# Mutating a nanobody against a Tumebacillus single-stranded DNA-binding protein

A surface built largely from β-strands poses an awkward chemical problem. Its exposed backbone and charged side chains are already well served by water, so a binder has to replace the hydrogen bonds it displaces while also covering the nonpolar patches between them. Here that surface belongs to a single-stranded DNA-binding protein from Tumebacillus, and the binder is a nanobody.

The target sequence is: MNETLVHVEGILVSDPLSYQSVEEAGEVYLAKIDLRTPLSVGEVELTELFLNLGPNSRGLTNGDRVSVTGVVALRNLITRSGKIRRGGVYQLLVQDVRW

The starting nanobody is: QVQLQESGGGLVQAGGSLRLSCAASERTDSINVMGWFRQGPGKEREFAAAIIWRFGDTYYADSVKGRFTISRDNDKNTVYLQMNSLKPDDTAVYYCAASDTGVVILGNYNSGYYYWGQGTQVTVSS

This is the structural model for those sequences.
Amino acid sequence: MNETLVHVEGILVSDPLSYQSVEEAGEVYLAKIDLRTPLSVGEVELTELFLNLGPNSRGLTNGDRVSVTGVVALRNLITRSGKIRRGGVYQLLVQDVRW
Amino acid sequence: QVQLQESGGGLVQAGGSLRLSCAASERTDSINVMGWFRQGPGKEREFAAAIIWRFGDTYYADSVKGRFTISRDNDKNTVYLQMNSLKPDDTAVYYCAASDTGVVILGNYNSGYYYWGQGTQVTVSS
């Protein structure tokens, strides 16, 4: 199956923070990006999106303007209090990021 | 208003090469992706290649990877598609496309590309 890549440019509106992952071993860093134009995923339009940066923050910080390419997935979020967010959260599984 | 103009199409024998060019009528700081799509006879338009304007990163459809190279001229608002080792299956109208939204799907034609050229025919004979 060929995966479809998505490219977004936007500004981080959060610092990357580590979260326990259900789908990946260990913790992943998530940062929120504000989208200039909504991203359509099926019938859902997203105006904001979590970047899944993998096991490290890659040196990104809140306010960075980034150029990101990756695959969009619906992934579980374990809140920092330990609860699982029902229905998941759309994340961009980052393959390339530049700033 | 951005207008895109392709050039460089034509007839070529299998194994040959062509270089397509696409010039944008005006520079805008908000254009962030340019790319090439193609539509073969009786087929839907499909993604071929894209370049991220700000950093120059490139992306290719599997069917052209290793044979096609997208590039840009930083000074001329122009993108190029170098097509090597052409095959009859590469026969298509090739369209230049551009996005200024910062949100693009790299792999289908409904992916946030809002500016399109008229197309240039590439025909690869046996």

All structures and effects described here come from a structure prediction model rather than experiment, and real binding may differ. Residues are numbered sequentially along each chain, not by an antibody scheme.

In the starting model, the nanobody's CDR3 runs alongside the target's first strand, making backbone hydrogen bonds to target Leu5, His7 and Glu9. CDR1 touches the same strand, and CDR2 reaches across to the neighboring ones. Every mutation is in the nanobody, and each mutant is made from the running best, initially the starting design, and compared with it.

## 1. Y59N+L106Y

Tyr59 in CDR2 rests against target Leu5 and Thr69 and hydrogen-bonds to Thr69 and Asp96. Leu106 in CDR3 pairs its backbone with target Leu5 and lays its side chain against Leu5 and His7.

With Y59N+L106Y, the nanobody is predicted to be a far looser binder than the running best. The model cannot place it reliably, so its contacts are unknown. Asparagine may be too short to replace the ring, or tyrosine too bulky at 106; the pair does not tell us which.

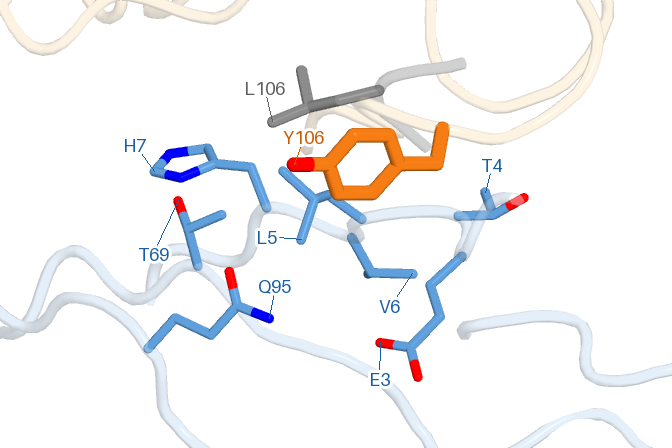
L106Y overlaid on the earlier pose near target Leu5, Val6 and His7, with the old side chain in gray, the new one in orange and target residues in blue. Only one of the repeated predictions is pictured each time, with dashes for its possible hydrogen bonds; the description keeps to bonds found in a majority of the models.

## 2. D57Q

Asp57 in CDR2 forms a salt bridge with target Arg98.

The D57Q variant is expected to lose much of its affinity, and no trustworthy pose emerges. Glutamine can hydrogen-bond but is neutral and longer, so the lost charge pairing is a likely cause.

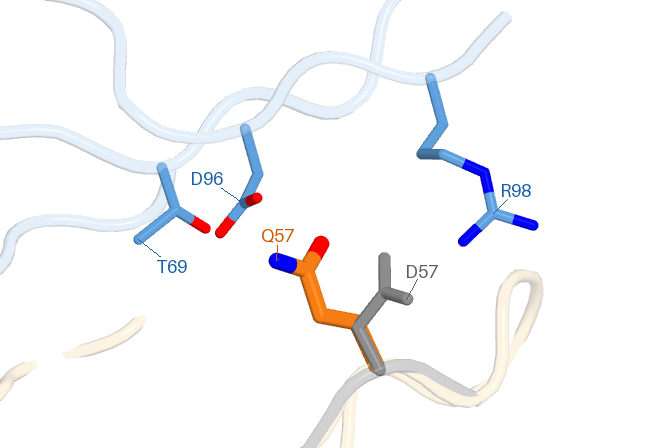
D57Q overlaid on the earlier pose, with target Thr69, Asp96 and Arg98.

## 3. Y59H+V103L

Tyr59, which spans target Leu5, Thr69 and Asp96, becomes a smaller aromatic. Val103 in CDR3, nestled against target Val8, Thr37 and Leu39, gains a carbon.

Carrying Y59H+V103L, the modelled complex appears much less stable than the running best, and its arrangement is uncertain. Histidine may fall short of the tyrosine hydroxyl's partners, and leucine may crowd a space that suits valine.

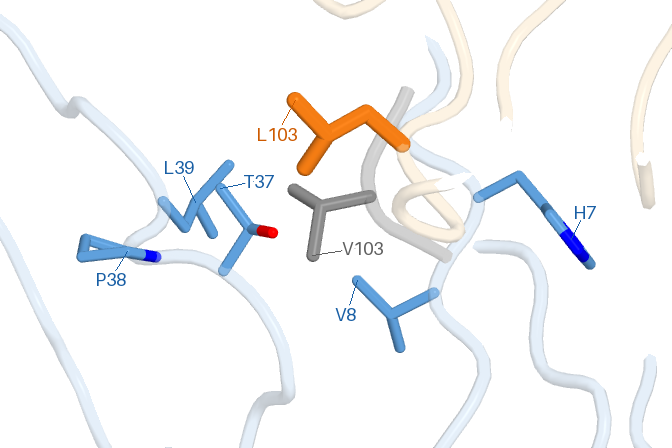
V103L overlaid on the earlier pose, with target Val8, Thr37 and Leu39.

## 4. F55V

Phe55 in CDR2 lies against target Ser67, Arg98 and Trp99.

F55V, placed in the running best, seems unfavorable to predicted binding. The model offers no dependable geometry. A flat ring can cover arginine and tryptophan side chains, and valine probably reaches too little of that surface.

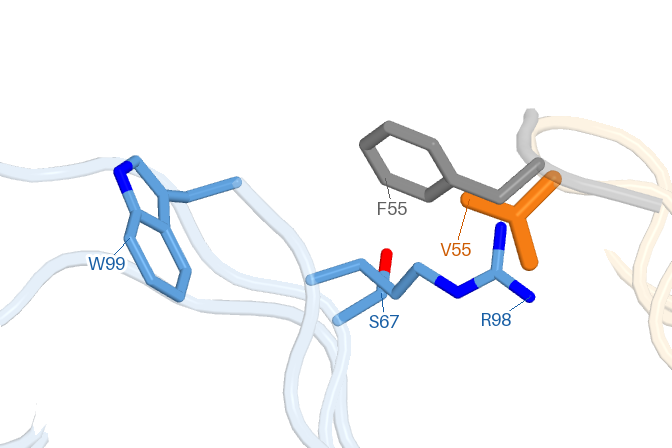
F55V with target Ser67, Arg98 and Trp99.

## 5. N108R

Asn108 in CDR3 only grazes target Thr4.

The resulting N108R nanobody is computed to bind far more loosely than the running best, with no settled position on the target. So slight a contact does not explain so large a loss. Asparagine might help shape the loop, or a long cation might fit poorly here.

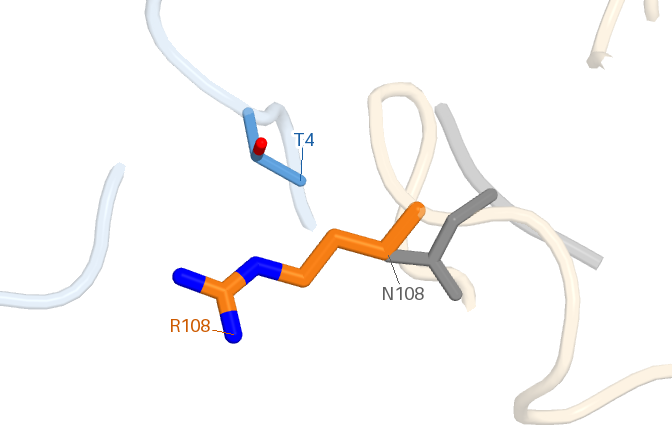
N108R overlaid on the earlier pose, beside target Thr4.

## 6. R54Y+V104N

Arg54 in CDR2 sits near the like charge of target Arg65. Val104 in CDR3 pairs its backbone with target His7.

The R54Y+V104N variant is predicted to lose a great deal of affinity, and its docking is unresolved. Any relief of charge repulsion is evidently not enough. Asparagine favors a β-strand less than valine does and could loosen the backbone pairing, though the tyrosine may also be responsible.

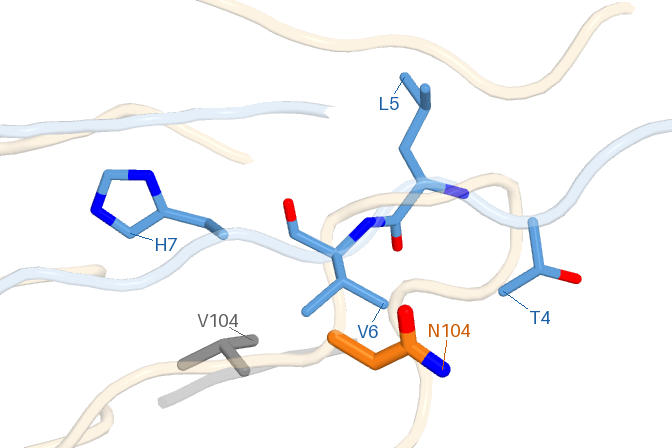
V104N overlaid on the earlier pose, along target Thr4 to His7.

## 7. D100S

Asp100 in CDR3 has only a glancing contact with target Arg36.

With D100S, the predicted complex appears less stable than the running best and cannot be positioned with confidence. The direct contact says little about why, although the aspartate may attract the arginine from a distance or support its own loop.

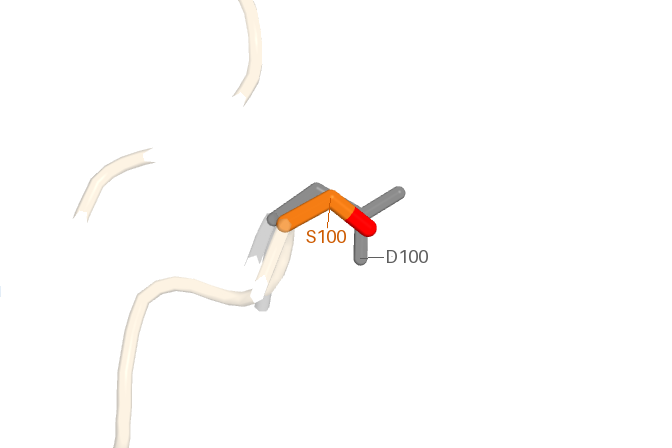
D100S, with no target residue close enough to be drawn.

## 8. G102S+I105V

Both positions are in CDR3. Gly102 makes a backbone hydrogen bond with target Glu9, and Ile105 leans on target Thr4.

In the model, G102S+I105V seems favorable to binding, and this mutant becomes the running best. Ser102 keeps the bond to Glu9, touches target Leu35 and Thr37, and adds hydrogen bonds to the backbone of Arg36 and to both backbone and side chain of Thr37. Val105 still meets Thr4. Elsewhere, nanobody Arg54 gains a salt bridge with target Glu9 and contact with Arg65, while nanobody Val103 reaches target Leu35.

A small hydroxyl plausibly fills room that glycine leaves empty and satisfies nearby polar groups. That makes serine the likelier contributor, but neither mutation is tested alone.

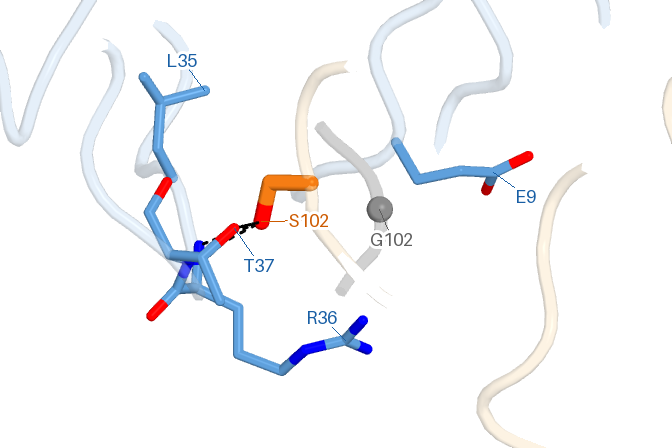
G102S with target Glu9, Leu35, Arg36 and Thr37.

## 9. D57N

In the new running best, Asp57 still forms its salt bridge with target Arg98. Asparagine has nearly the same shape, without the charge.

With D57N under evaluation, the prediction is a much looser binder, and no reliable pose is found. Both amides tried here fare badly whatever their length, which points to the negative charge as the feature that matters.

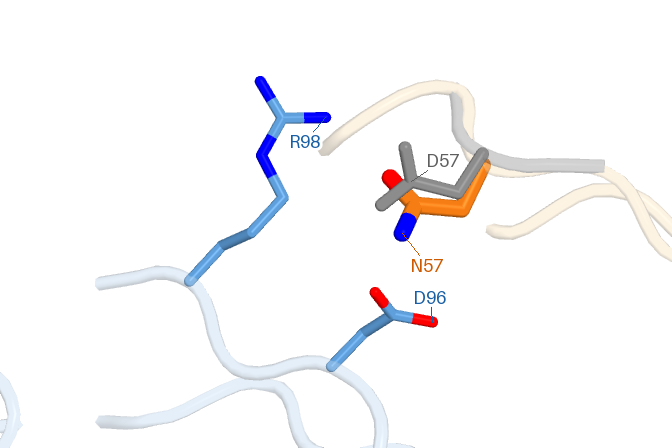
D57N overlaid on the earlier pose, with target Asp96 and Arg98.

## 10. Y59S

Tyr59 now contacts target Leu5 and Thr69 and hydrogen-bonds to Thr69.

The Y59S variant is expected to suffer a large drop in affinity. Ser59 just brushes Leu5 and no longer engages Thr69, and nanobody Arg54 loses its contact with target Arg65. Serine keeps a hydroxyl, but the ring appears necessary both to cover the surface and to carry that hydroxyl to its partner.

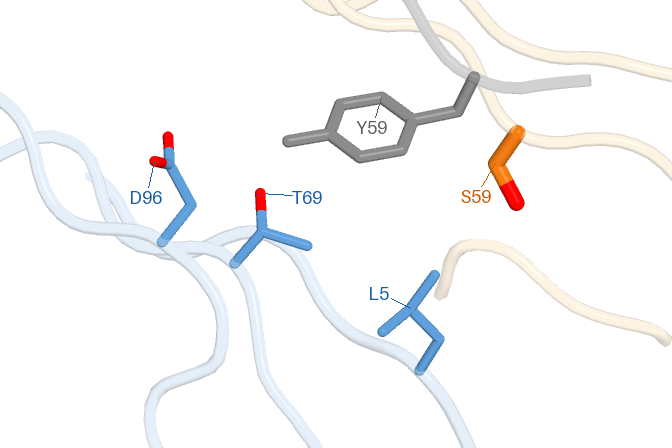
Y59S with target Leu5, Thr69 and Asp96.

## 11. D57G+T101Y

Asp57 is the charge partner of target Arg98, and Thr101 in CDR3 rests on target Thr37.

Carrying D57G+T101Y, the computed complex appears far less stable than the running best, with its geometry left in doubt. Losing the salt bridge could account for this, as with the amides, so little can be concluded about tyrosine at 101.

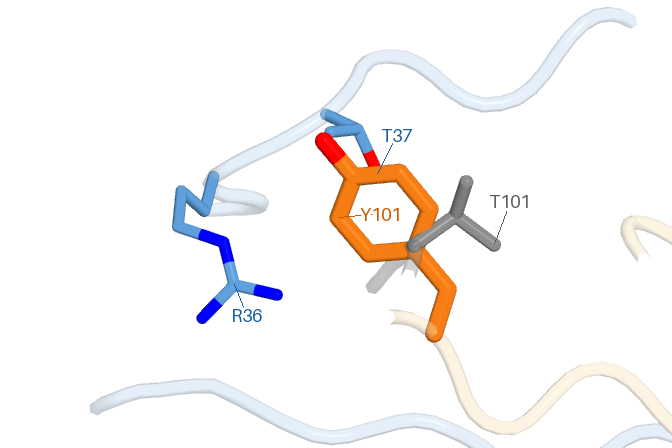
T101Y overlaid on the earlier pose, with target Arg36 and Thr37.

## 12. V33Q

Val33 in CDR1 sits against the ring of target His7.

V33Q seems strongly unfavorable to predicted binding, and the model does not settle on a complex. Nanobody Ile52 and Leu106 also flank that histidine in the running best, and a longer, polar side chain probably disturbs this compact nonpolar cradle.

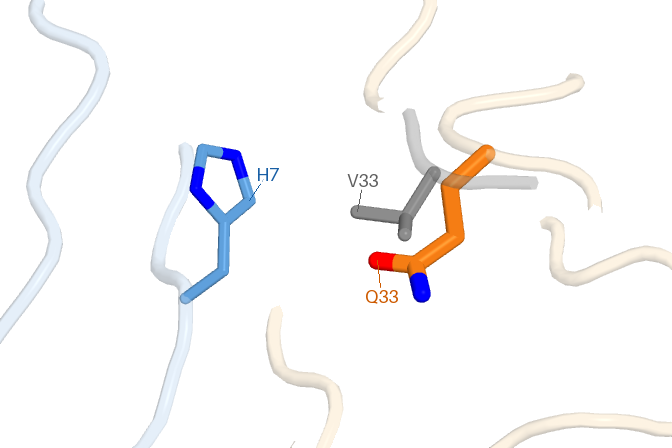
V33Q beside target His7.

## 13. Y59M+S102K

Tyr59 covers target Leu5 and Thr69. Ser102 pairs with target Glu9 and is tucked against target Leu35, Arg36 and Thr37.

Y59M+S102K yields a nanobody predicted to bind far more loosely than the running best, without a credible placement. Methionine lacks tyrosine's ring and hydroxyl, while lysine may be too long for serine's niche and brings a positive charge near Arg36. Either could suffice.

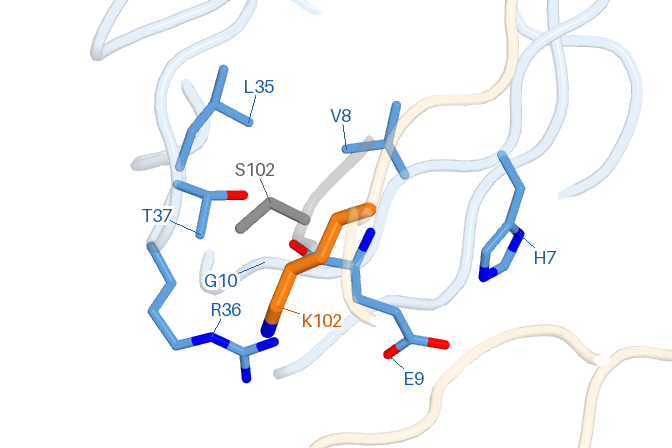
S102K overlaid on the earlier pose, with target Glu9, Leu35, Arg36 and Thr37.

## 14. V103Y+L106F

Val103 now sits among target Val6, Val8, Leu35 and Leu39. Leu106 pairs with the backbone of target Leu5 and touches Leu5, Val6 and His7.

The V103Y+L106F variant is computed to lose affinity heavily, and its contacts cannot be read with confidence. Aromatic rings may hold the paired backbones apart. This fits the earlier enlargements at both positions, although each of those also came with a second mutation.

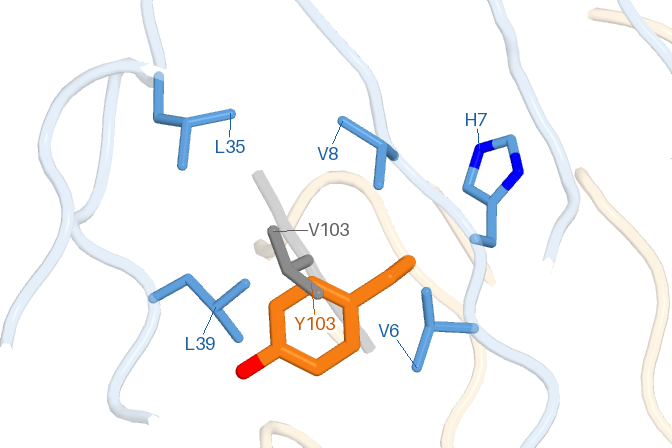
V103Y overlaid on the earlier pose, with target Val6, Val8, Leu35 and Leu39.

## 15. N32Y

Asn32 in CDR1 lies against target Glu9.

Carrying N32Y, the modelled complex appears far more stable, and this mutant becomes the running best. Tyr32 still lies against Glu9, and the new contacts arise elsewhere. The backbone of nanobody Tyr60 hydrogen-bonds to target Asn2, nanobody Gly107 pairs with the backbone of target Glu3, and nanobody Val103 regains target Thr37.

The broader ring may seat the nanobody better and so extend the backbone pairing, but its own contacts do not explain the size of the gain.

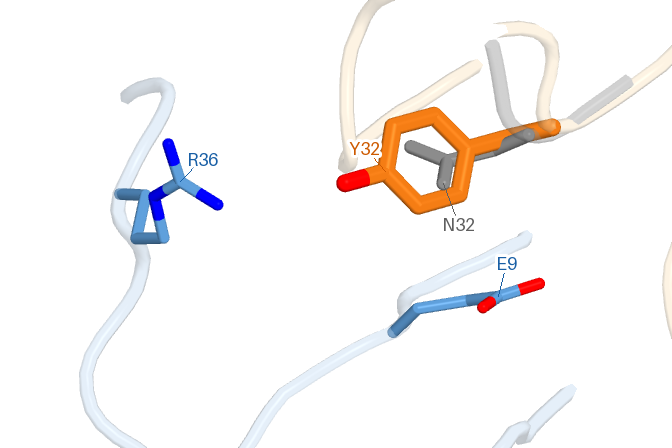
N32Y with target Glu9 and Arg36.

## 16. I52M+V104N

Ile52 in CDR2 presses on target His7, whose backbone pairs with nanobody Val104.

Placed in the running best, I52M+V104N seems highly unfavorable to predicted binding and leaves the pose undetermined. Both mutations remove a β-branched side chain next to the histidine, which may loosen the fit. V104N has appeared in a large loss before, but it is never isolated.

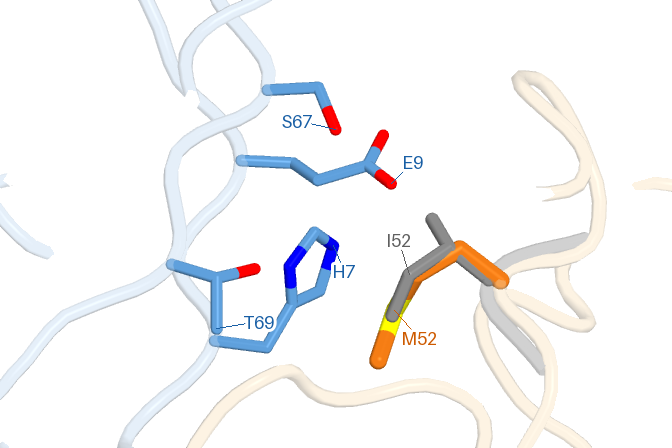
I52M overlaid on the earlier pose, with target His7, Glu9, Ser67 and Thr69.

## What the predictions favor

The best design overall is mutant 15, which carries N32Y+G102S+I105V. It is predicted to bind far better than the starting nanobody, and its interface is modelled with confidence.

Its sequence is: QVQLQESGGGLVQAGGSLRLSCAASERTDSIYVMGWFRQGPGKEREFAAAIIWRFGDTYYADSVKGRFTISRDNDKNTVYLQMNSLKPDDTAVYYCAASDTSVVVLGNYNSGYYYWGQGTQVTVSS

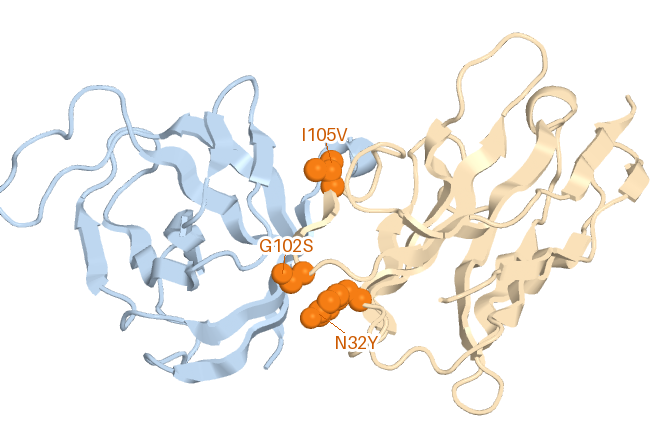
The final complex, with the target in pale blue, the nanobody in pale orange and the side chains that differ from the start as orange spheres.

The predictions favor a CDR3 that lies along the target like an added strand, with nanobody Ser102, Val104, Leu106 and Gly107 bonding to the backbone of target Glu9, His7, Leu5 and Glu3. Compact aliphatic side chains appear to suit this region: nanobody Val103 against target Val8, Leu35, Thr37 and Leu39, and nanobody Val33, Ile52 and Leu106 around target His7.

Beside target Glu9, the model prefers tyrosine to asparagine at nanobody position 32, and it favors Ser102 in combination with Val105. The serine's extra hydrogen bonds and the Arg54 salt bridge seen in mutant 8 do not persist in the final model, so neither should be treated as a requirement.

In CDR2, the predictions favor a negative charge at 57 facing target Arg98, an aromatic ring at 55 over target Arg98 and Trp99, and tyrosine at 59 to reach target Leu5, Thr69 and Asp96.

They argue against neutralizing Asp57, shrinking either CDR2 aromatic or putting glutamine at 33. On the weaker evidence of paired mutations, they also discourage bulky side chains at 102, 103 and 106, and asparagine at 104. Even Asp100 and Asn108, which hardly meet the target, are predicted to do better than the replacements tried, so a light contact is no guarantee that a position is free to change.